Side-chain substitutions in a minibinder directed at the ATP synthase gamma chain

The target is the ATP synthase gamma chain of a Deltaproteobacteria bacterium, with the sequence: MLNLKILRRRIASVKSTQQITRAMYMVAAARLRRAQERILSARPYADKMREVVESLYLRAERPYHPLFAKRELRRVELFLISTDRGLCGSYNQNLFRRVERFLKEGEGKYEEVSLCILGRKGWDYFRRRIPDRIKRTYVEKFRVLDYGVAQTLAKELMEDFLKEEVDGVFLAYNFFRSPVIQRPTIVQLLPLEAPEPEPGLYPVEHLYEPSPMEIFSELLPRFVEVQVYRALLEHVAGEFGARMTAMDNATKNAQELIDKLTLLYNKARQASITKEVIEIATGAEALKQR

The starting design is an 81-residue minibinder, with the sequence: GSEDDDDVEDFEEITDEEEEVLEKVHEASSIALHSQAMVFDPKTSPEDRPYYAEQLSNALDEQADLVEELQRLVAEKRRRQ

Modelled complex:
């Protein structure tokens, strides 16, 4: 017996799925736009801070700050930035594979590599694989990743470095290229890299200004905070871009399924499709002794 | 609010339970879409077509059950708010 009622119910369920993924797409899209605005509004400050720090370094006679102190990289700290929520495609997994490659390449190069992990997904992944390397975690710790969060994280990372508990600090995060492209990236945060001298630039300290080194003491912690903040902003945009793409794909797949099943329903109602195909598609429930 | 605004508000904060169920819904929907394509592909052998039709039926059952669970979770969340 042809059971159009079962097929119609199946179509309704797929339509319900589509409504849900469309709503989640809209939430992710709105949050992505907000994140992109935050990136753009932060860029002038980040660019100016870098310019000032580099200028001060190049104009100082003997530029030095403990945040520039190079040591043999024996003990390395990796700060991993991952999400607390899923449904963002391969966003986290691509980053974790990059981190695993970094750890493998570091065998014999570093004596010790420790992880600091932001986000539940990074915590869940690495606690089952290398629990003995995890130093700190921030799982569902922060509702919004704002500048205050960046200040808190940067302070802890700078303290680890300045107390010589580690010789280098790296950030592992997804660099935001577009809503469909997020690139797993590992960069050195500490020690800071000294800029290259410009040809012909002669460093001169002016007697009527604060010394470049006094200004460094005030600015360098802020510079590190800004670098952490930029990574957090890239991550937030990346997460919502990846979720928006995943929900868009899920919505499109649901629409395709709706279209195919609706055609099947209309053909079955008109008795234009073979009994065998309809009975198999709907009759599997009857074979289960319903 | 409009129906679109109500739907958006429901998913401004997803729960762990909602996330888990949604991932299962996406998997079941993907299996259903693939199985449907195979059932109606002219190149699918007559011997294989019943396998894909059964797979489609099972995936649609699973998807429907998961959607009902998701709607229950959303309703429960709405009452707690």
């Amino acid at each position: 017996m042809l059971n159009l009622k079962i097929l119609r119910r199946r179509i309704a369920s797929v339509k319900s799925t589509q409504q849900i993924t469309r709503a989640m797409y809209m939430v992710a899209a709105a949050r992505l736009r907000r994140a992109q605005e935050r990136i753009l509004s932060a860029r002038p400050y980040a660019d100016k801070m870098r310019e000032v720090v580099e200028s001060l370094y190049l104009r100082a006679e003997r530029p030095y700050h403990p945040l520039f102190a190079k040591r043999e990289l024996r003990r390395v700290e990796l700060f991993l930035i991952s999400t607390d929520r899923g449904l963002c495609g391969s966003y986290n997994q691509n980053l974790f594979r990059r981190v695993e490659r970094f750890l493998k390449e570091g065998e014999g190069k570093y004596e010790e590599v420790s992880l600091c992990i932001l986000g539940r997904k990074g915590w869940d992944y690495f606690r089952r694989r290398i629990p003995d390397r995890i130093k700190r975690t921030y799982v569902e710790k922060f509702r919004v990743l704002d500048y205050g969060v960046a200040q808190t994280l940067a302070k802890e990372l700078m303290e680890d470095f300045l107390k010589e508990e580690v010789d280098g600090v790296f950030l592992a995060y997804n660099f935001f290229r577009s809503p469909v492209i997020q690139r797993p990236t590992i960069v050195q945060l500490l020690p800071l890299e000294a800029p290259e001298p410009e040809p012909g630039l002669y460093p001169v300290e002016h007697l009527y200004e604060p010394s470049p080194m006094e200004i460094f003491s005030e600015l360098l912690p802020r510079f590190v905070e800004v670098q952490v903040y930029r990574a957090l902003l890239e991550h937030v945009a990346g997460e919502f871009g990846a979720r928006m793409t995943a929900m868009d794909n899920a919505t499109k797949n649901a629409q395709e399924l709706i279209d195919k099943l609706t055609l099947l329903y209309n053909k079955a109602r008109q008795a234009s499709i073979t009994k065998e195909v309809i009975e198999i598609a709907t009759g599997a429930e009857a074979l289960k002794q319903r | 609010g409009s129906e679109d605004d109500d739907d958006v508000e429901d998913f401004e904060e997803i729960t762990d339970e909602e996330e888990e169920v949604l991932e299962k819904v996406h998997e079941a929907s993907s299996i259903a879409l693939h199985s449907q394509a195979m059932v109606f592909d002219p190149k699918t052998s007559p011997e294989d077509r019943p396998y894909y039709a059964e797979q489609l039926s099972n995936a649609l059952d699973e998807q429907a059950d998961l959607v009902e669970e998701l709607q229950r979770l959303v309703a429960e969340k709405r009452r707690r708010q």

The site is largely helical. Along one stretch, the target presents the basic Arg9 and Arg10, the polar Ser13 and Thr17, and the hydrophobic Ile20 and Met24. A loop contributes Arg85, Gly86 and Leu87, and another helical stretch contributes Ala250, Asn253, Leu257 and Lys260. The binder meets this surface with an N-terminal loop and two helices. All structures and binding outcomes described here are computed, not measured.

The first step is A32V, in the binder's first helix, where Ala32 only grazes target Leu257. If A32V is tested, it should come out far behind the starting design. The variant cannot be placed on the target with confidence, so no contacts explain the loss. A branched side chain may be too bulky here, or less suited to the helix. Ala32 stays.

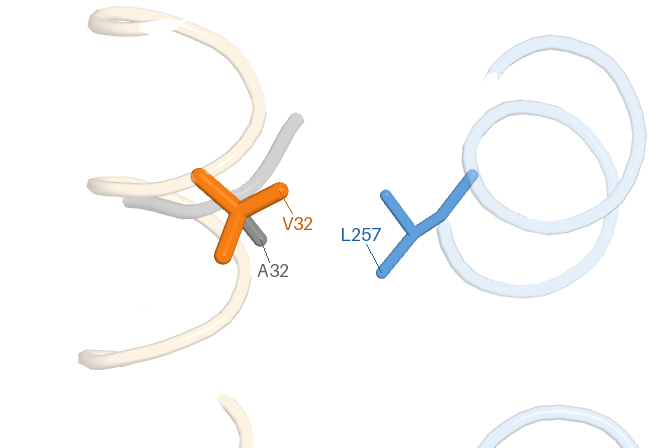
A32V beside target Leu257, with the old side chain in gray, the new one in orange and the target in blue. Dashes in these pictures mark polar contacts in a single prediction; the description keeps to bonds found in a majority of the models.

The substitution D6F falls in the binder's loop, where Asp6 has no lasting contact with the target. When it is introduced into the starting design, predicted binding is greatly improved. Phe6 rests against target Ile20, and binder Phe11 gains a contact with target Ala23, although binder Leu22 leaves target Ile20. The ring probably anchors the loop by covering hydrophobic surface that a carboxylate would avoid. This variant becomes the best design so far.

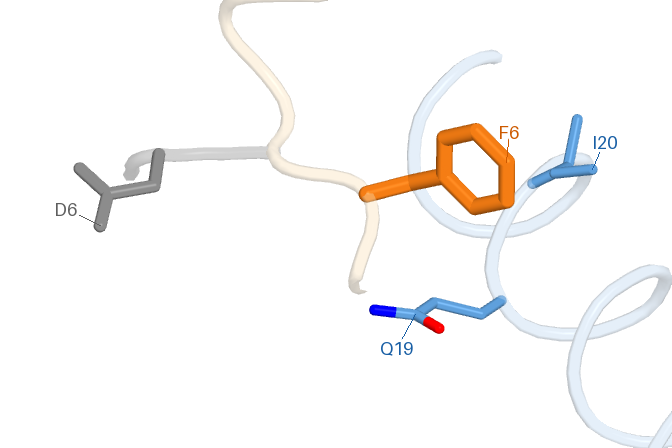
D6F with target Gln19 and Ile20, the old binder superimposed on the new pose.

Next, F40D replaces a first-helix phenylalanine that now lies against target Leu264. When F40D is introduced, the modelled complex is much tighter. Asp40 forms a salt bridge with target Lys260, and binder Ala64 comes into contact with target Arg9. Pairing with the lysine appears to be worth more here than the hydrophobic contact it replaces. F40D is carried forward with D6F.

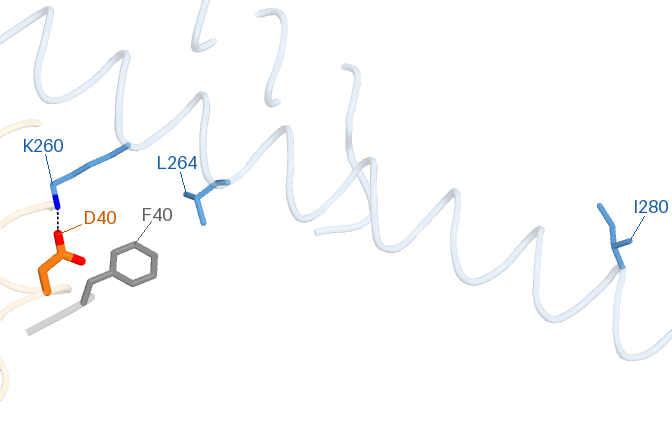
F40D with target Lys260, Leu264 and Ile280.

L22I, S57Y and D61E are made together. In the binder, Leu22 touches target Met24, while second-helix Ser57 brushes target Arg10 and Asp61 forms a salt bridge with it. By the model's reckoning, this variant is a weaker binder than the best design so far. Ile22 touches target Met24 and Leu87, but Tyr57 scarcely reaches target Leu2 and Glu61 no longer pairs with Arg10. The lost salt bridge may contribute, though this step cannot separate the three substitutions. None is kept.

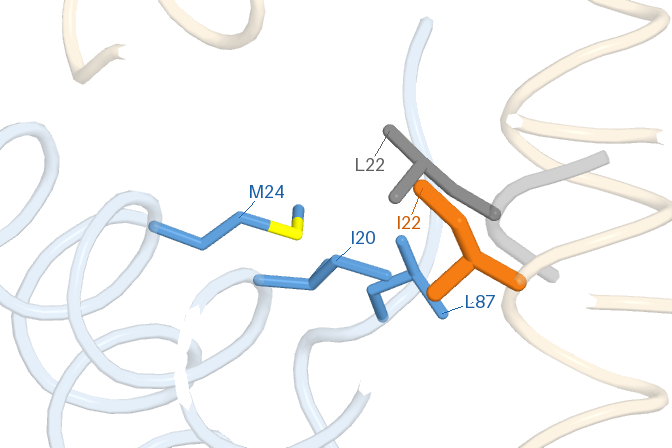
L22I with target Ile20, Met24 and Leu87.

Another step combines Q36Y, L60Q and Q63H. Binder Gln36 lies against target Leu257 and Lys260, Leu60 against target Arg10 and Leu261, and Gln63 hydrogen-bonds to target Thr17. Put simply, the combination is predicted to make the binder stick less tightly. Tyr36 keeps the same partners, and His63 hydrogen-bonds to target Ser13 as well as Thr17. Gln60 hydrogen-bonds to target Arg10 but gives up Leu261. The added polar contacts may not repay that lost hydrophobic packing, although no single substitution can be blamed. The set is dropped.

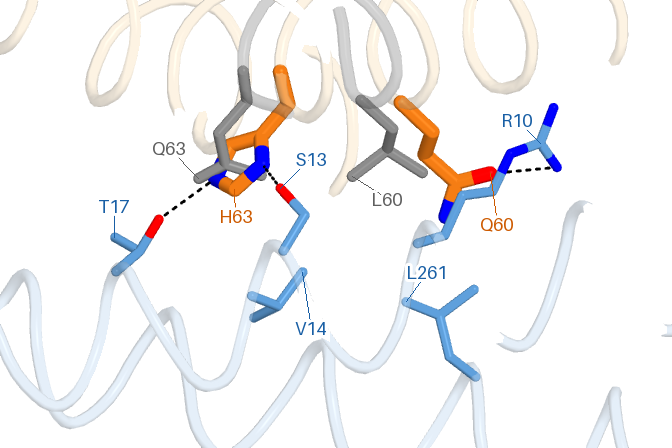
Q63H and L60Q with target Arg10, Ser13, Val14, Thr17 and Leu261.

D40E lengthens the binder aspartate that pairs with target Lys260. If D40E is tested, it should come out about level with the best design so far. Glu40 preserves the salt bridge and also leans against the lysine, which suggests that charge matters more here than exact reach. Asp40 is retained.

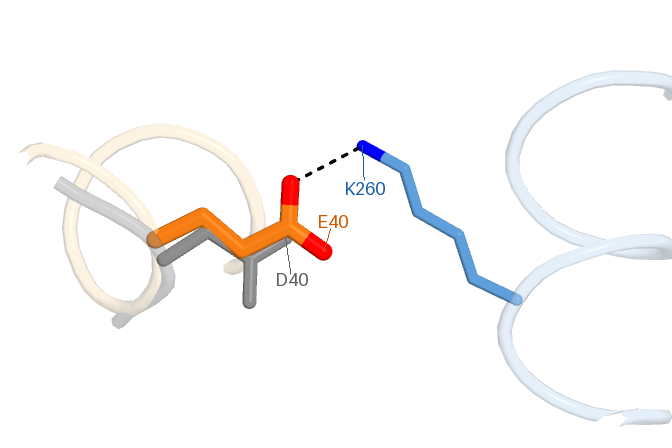
D40E with target Lys260.

In the binder's loop, E13N removes the charge of Glu13, which forms a salt bridge with target Arg143. When E13N is introduced into the best design so far, computed binding is essentially unchanged. Asn13 finds no stable partner, so the salt bridge seems to add little, as is common for ion pairs exposed to water. The design keeps Glu13.

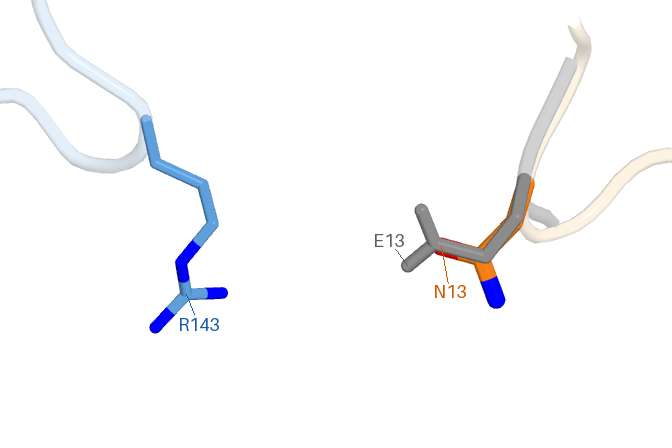
E13N with target Arg143.

In the same loop, F11Q replaces a ring that sits against target Ile20, Ala23 and Met24. When F11Q is introduced, the complex is expected to be much weaker. No reliable bound arrangement emerges for the variant. The likely reason is that a polar amide cannot stand in for phenylalanine on this hydrophobic patch. Phe11 remains.

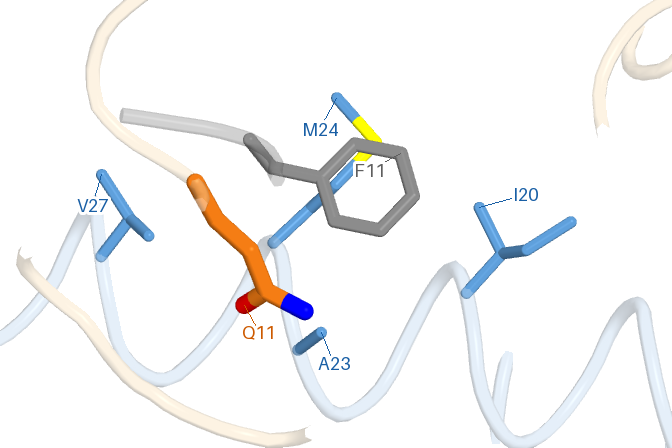
F11Q with target Ile20, Ala23, Met24 and Val27, the variant superimposed on the earlier design's pose.

E19A, Q36L and A64K span both binder helices. Glu19 touches target Arg85 and hydrogen-bonds to the backbone of Gly86, and Gln36 touches target Leu257 and Lys260. Ala64 contacts target Arg9 and makes a backbone hydrogen bond to target Ser13. By the model's reckoning, this variant binds more weakly than the best design so far. Ala19 touches only target Leu87, Leu36 meets target Lys260 and Leu264, and Lys64 rests on target Ser13. Losing the hydrogen bonds and placing a positive charge near target Arg9 are both plausible costs, but their shares are unknown. All three substitutions are discarded.

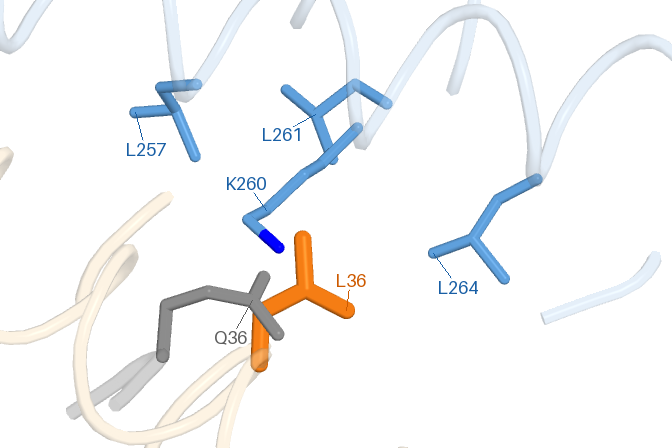
Q36L with target Leu257, Lys260, Leu261 and Leu264.

T15I lies just before the binder's first helix, where Thr15 makes only glancing contact with target Arg85. Put simply, T15I is predicted to make the binder stick far less tightly. Ile15 settles against target Met24 and Val27, while the backbone hydrogen bonds from binder Glu12 to target Arg31 and from binder Ile14 to target Arg85 disappear. The new hydrophobic contact may pull the loop out of position, and threonine may also cap the helix in a way isoleucine cannot. Thr15 stays.

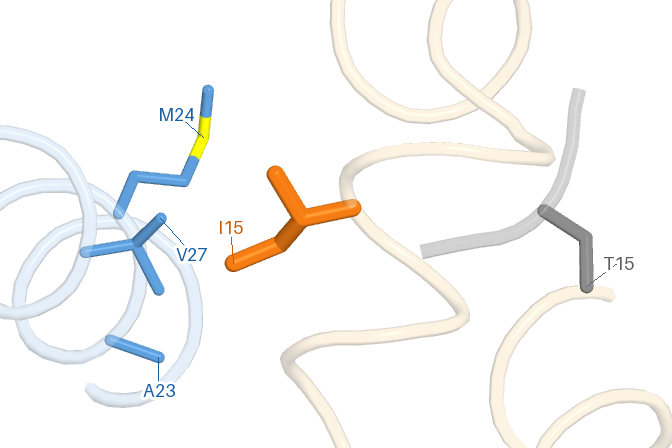
T15I with target Ala23, Met24 and Val27, the old binder superimposed on the new pose.

On the binder's second helix, V67H replaces a valine in light contact with target Ser13, Ser16 and Thr17. If V67H is tested, it should fall far behind the best design so far. His67 touches and hydrogen-bonds to target Ser16, and the first helix rearranges its contacts with target Leu87 and Lys121. The local contacts do not explain so large a loss, though the bulkier ring may shift how the binder sits. Val67 is retained.

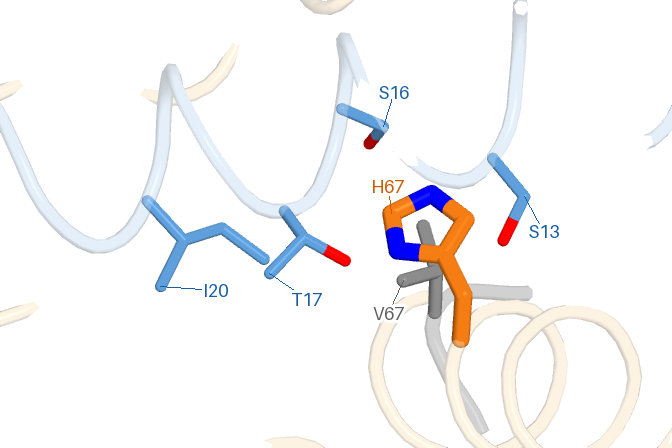
V67H with target Ser13, Ser16, Thr17 and Ile20.

One turn away, A64E alters the binder alanine that contacts target Arg9 and Ser13. When A64E is introduced into the best design so far, predicted binding is weakened. Glu64 forms a salt bridge with target Arg9, but binder Asp65 and Glu68 lose theirs, and the backbone hydrogen bond to target Ser13 is gone. Since Lys64 also lacks that bond, a small residue may fit here better than a long one of either charge. Ala64 remains.

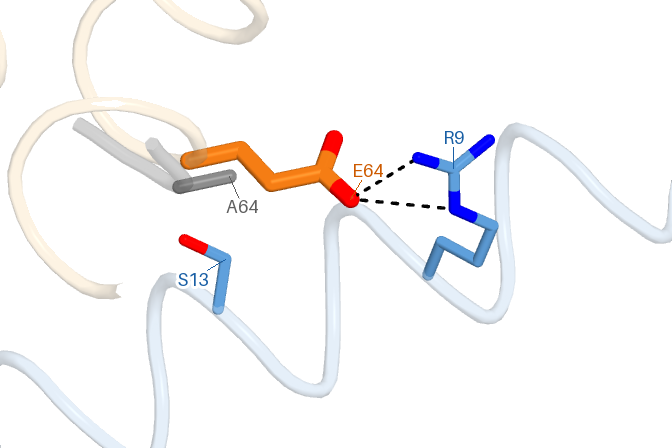
A64E with target Arg9 and Ser13.

E19W, S29H and L33T all lie on the binder's first helix. Glu19 engages target Arg85 and Gly86, Ser29 just reaches target Thr17, and Leu33 rests on target Asn253. When the three are introduced, the modelled complex is tighter. Trp19 lies against target Met24, Arg85 and Arg243. His29 contacts target Thr17, Ala250 and Ala254 and hydrogen-bonds to the Ala250 backbone, while Thr33 stays on target Asn253. Binder Glu23 takes over the hydrogen bond to target Gly86, although binder Ile14 loses its bond to target Arg85. The two rings probably fill space between the target's helices, but the gain belongs to the set as a whole. All three are carried forward.

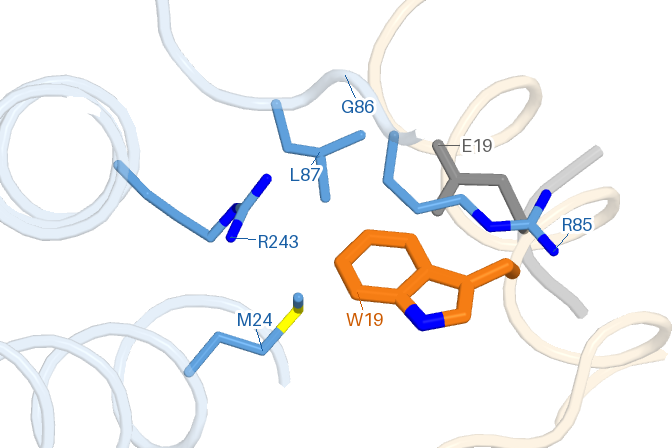
E19W with target Met24, Arg85, Gly86, Leu87 and Arg243.

D7N, D61E and E68D are then made together. Binder Asp7 skims target Ala23, while Asp61 and Glu68 form salt bridges with target Arg10 and Arg9 respectively. By the model's reckoning, this variant is about as good a binder as the best design so far. Asn7 and Asp68 keep the earlier contacts, and Glu61 pairs with both arginines. The charge match is preserved, which probably explains the tie. The set is not adopted.

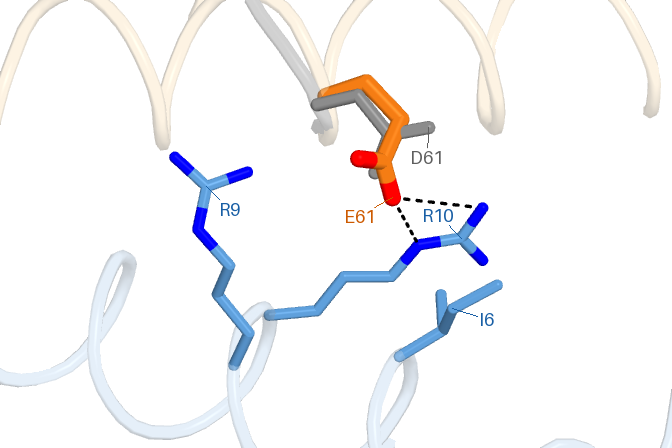
D61E, within the combined variant, with target Ile6, Arg9 and Arg10.

D61E is also made alone, replacing the binder aspartate paired with target Arg10. Put simply, the binder is predicted to stick much as before. Glu61 again reaches both target Arg9 and Arg10, so the extra salt bridge brings no evident benefit. This hints that D61E alone does not account for the earlier loss with L22I and S57Y, although the surrounding design differs. Asp61 stays.

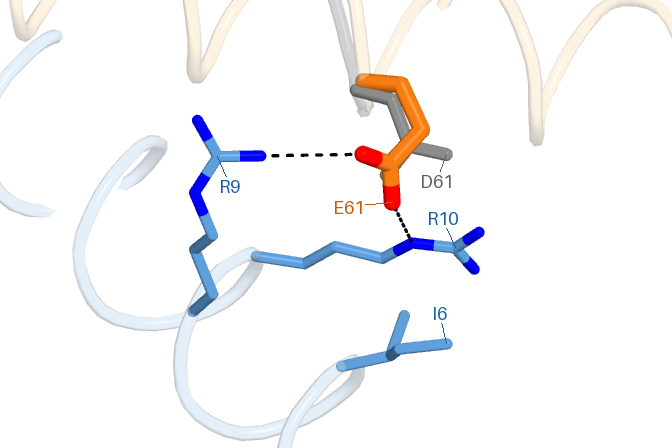
D61E alone, with target Ile6, Arg9 and Arg10.

M38E changes a methionine in the binder's first helix that has no persistent target contact. If M38E is tested, it should come out roughly level with the best design so far. Glu38 likewise finds no partner, presumably because the position lies outside the interface. Met38 is kept.

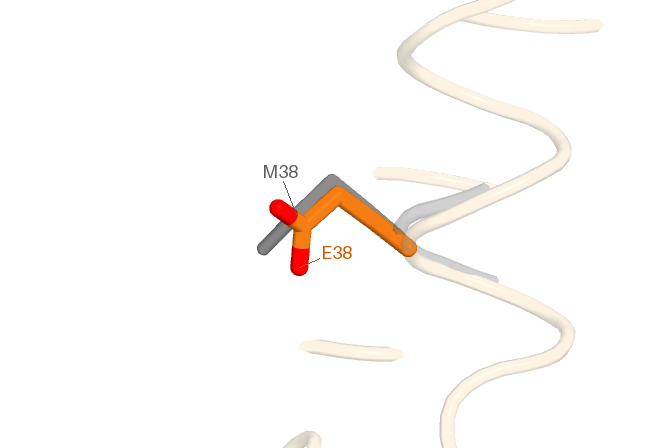
M38E, with no target residue near enough to be drawn.

The best design overall carries D6F, E19W, S29H, L33T and F40D, and is predicted to bind far better than the starting design, with a confidently modelled interface. Its sequence is: GSEDDFDVEDFEEITDEEWEVLEKVHEAHSIATHSQAMVDDPKTSPEDRPYYAEQLSNALDEQADLVEELQRLVAEKRRRQ

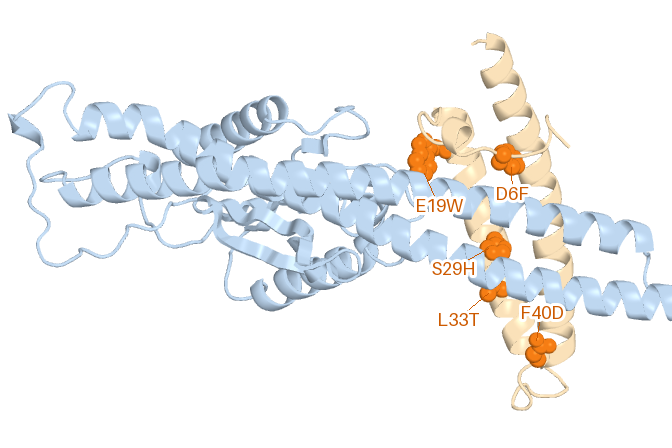
The whole final complex, with the target in pale blue, the binder in pale orange and the side chains that differ from the start as orange spheres.

The predictions favor a binder whose loop covers the target's Ile20, Ala23 and Met24 patch with aromatic residues at positions 6 and 11, and whose position 40 offers either aspartate or glutamate to target Lys260. They favor binder Trp19, His29 and Thr33 as a group along the first helix. On the second helix, the favored design keeps hydrophobic Leu60 against target Leu261, polar Gln63 at target Thr17, and acids at 61, 65 and 68 facing target Arg9 and Arg10. The binder appears tolerant of the changes tried at positions 13 and 38.

The predictions disfavor a polar replacement for binder Phe11, isoleucine in place of Thr15, and larger side chains at Ala32, Ala64 and Val67. A lightly contacting residue is therefore not always free to change, and a new salt bridge or hydrogen bond has to be weighed against the contacts it displaces.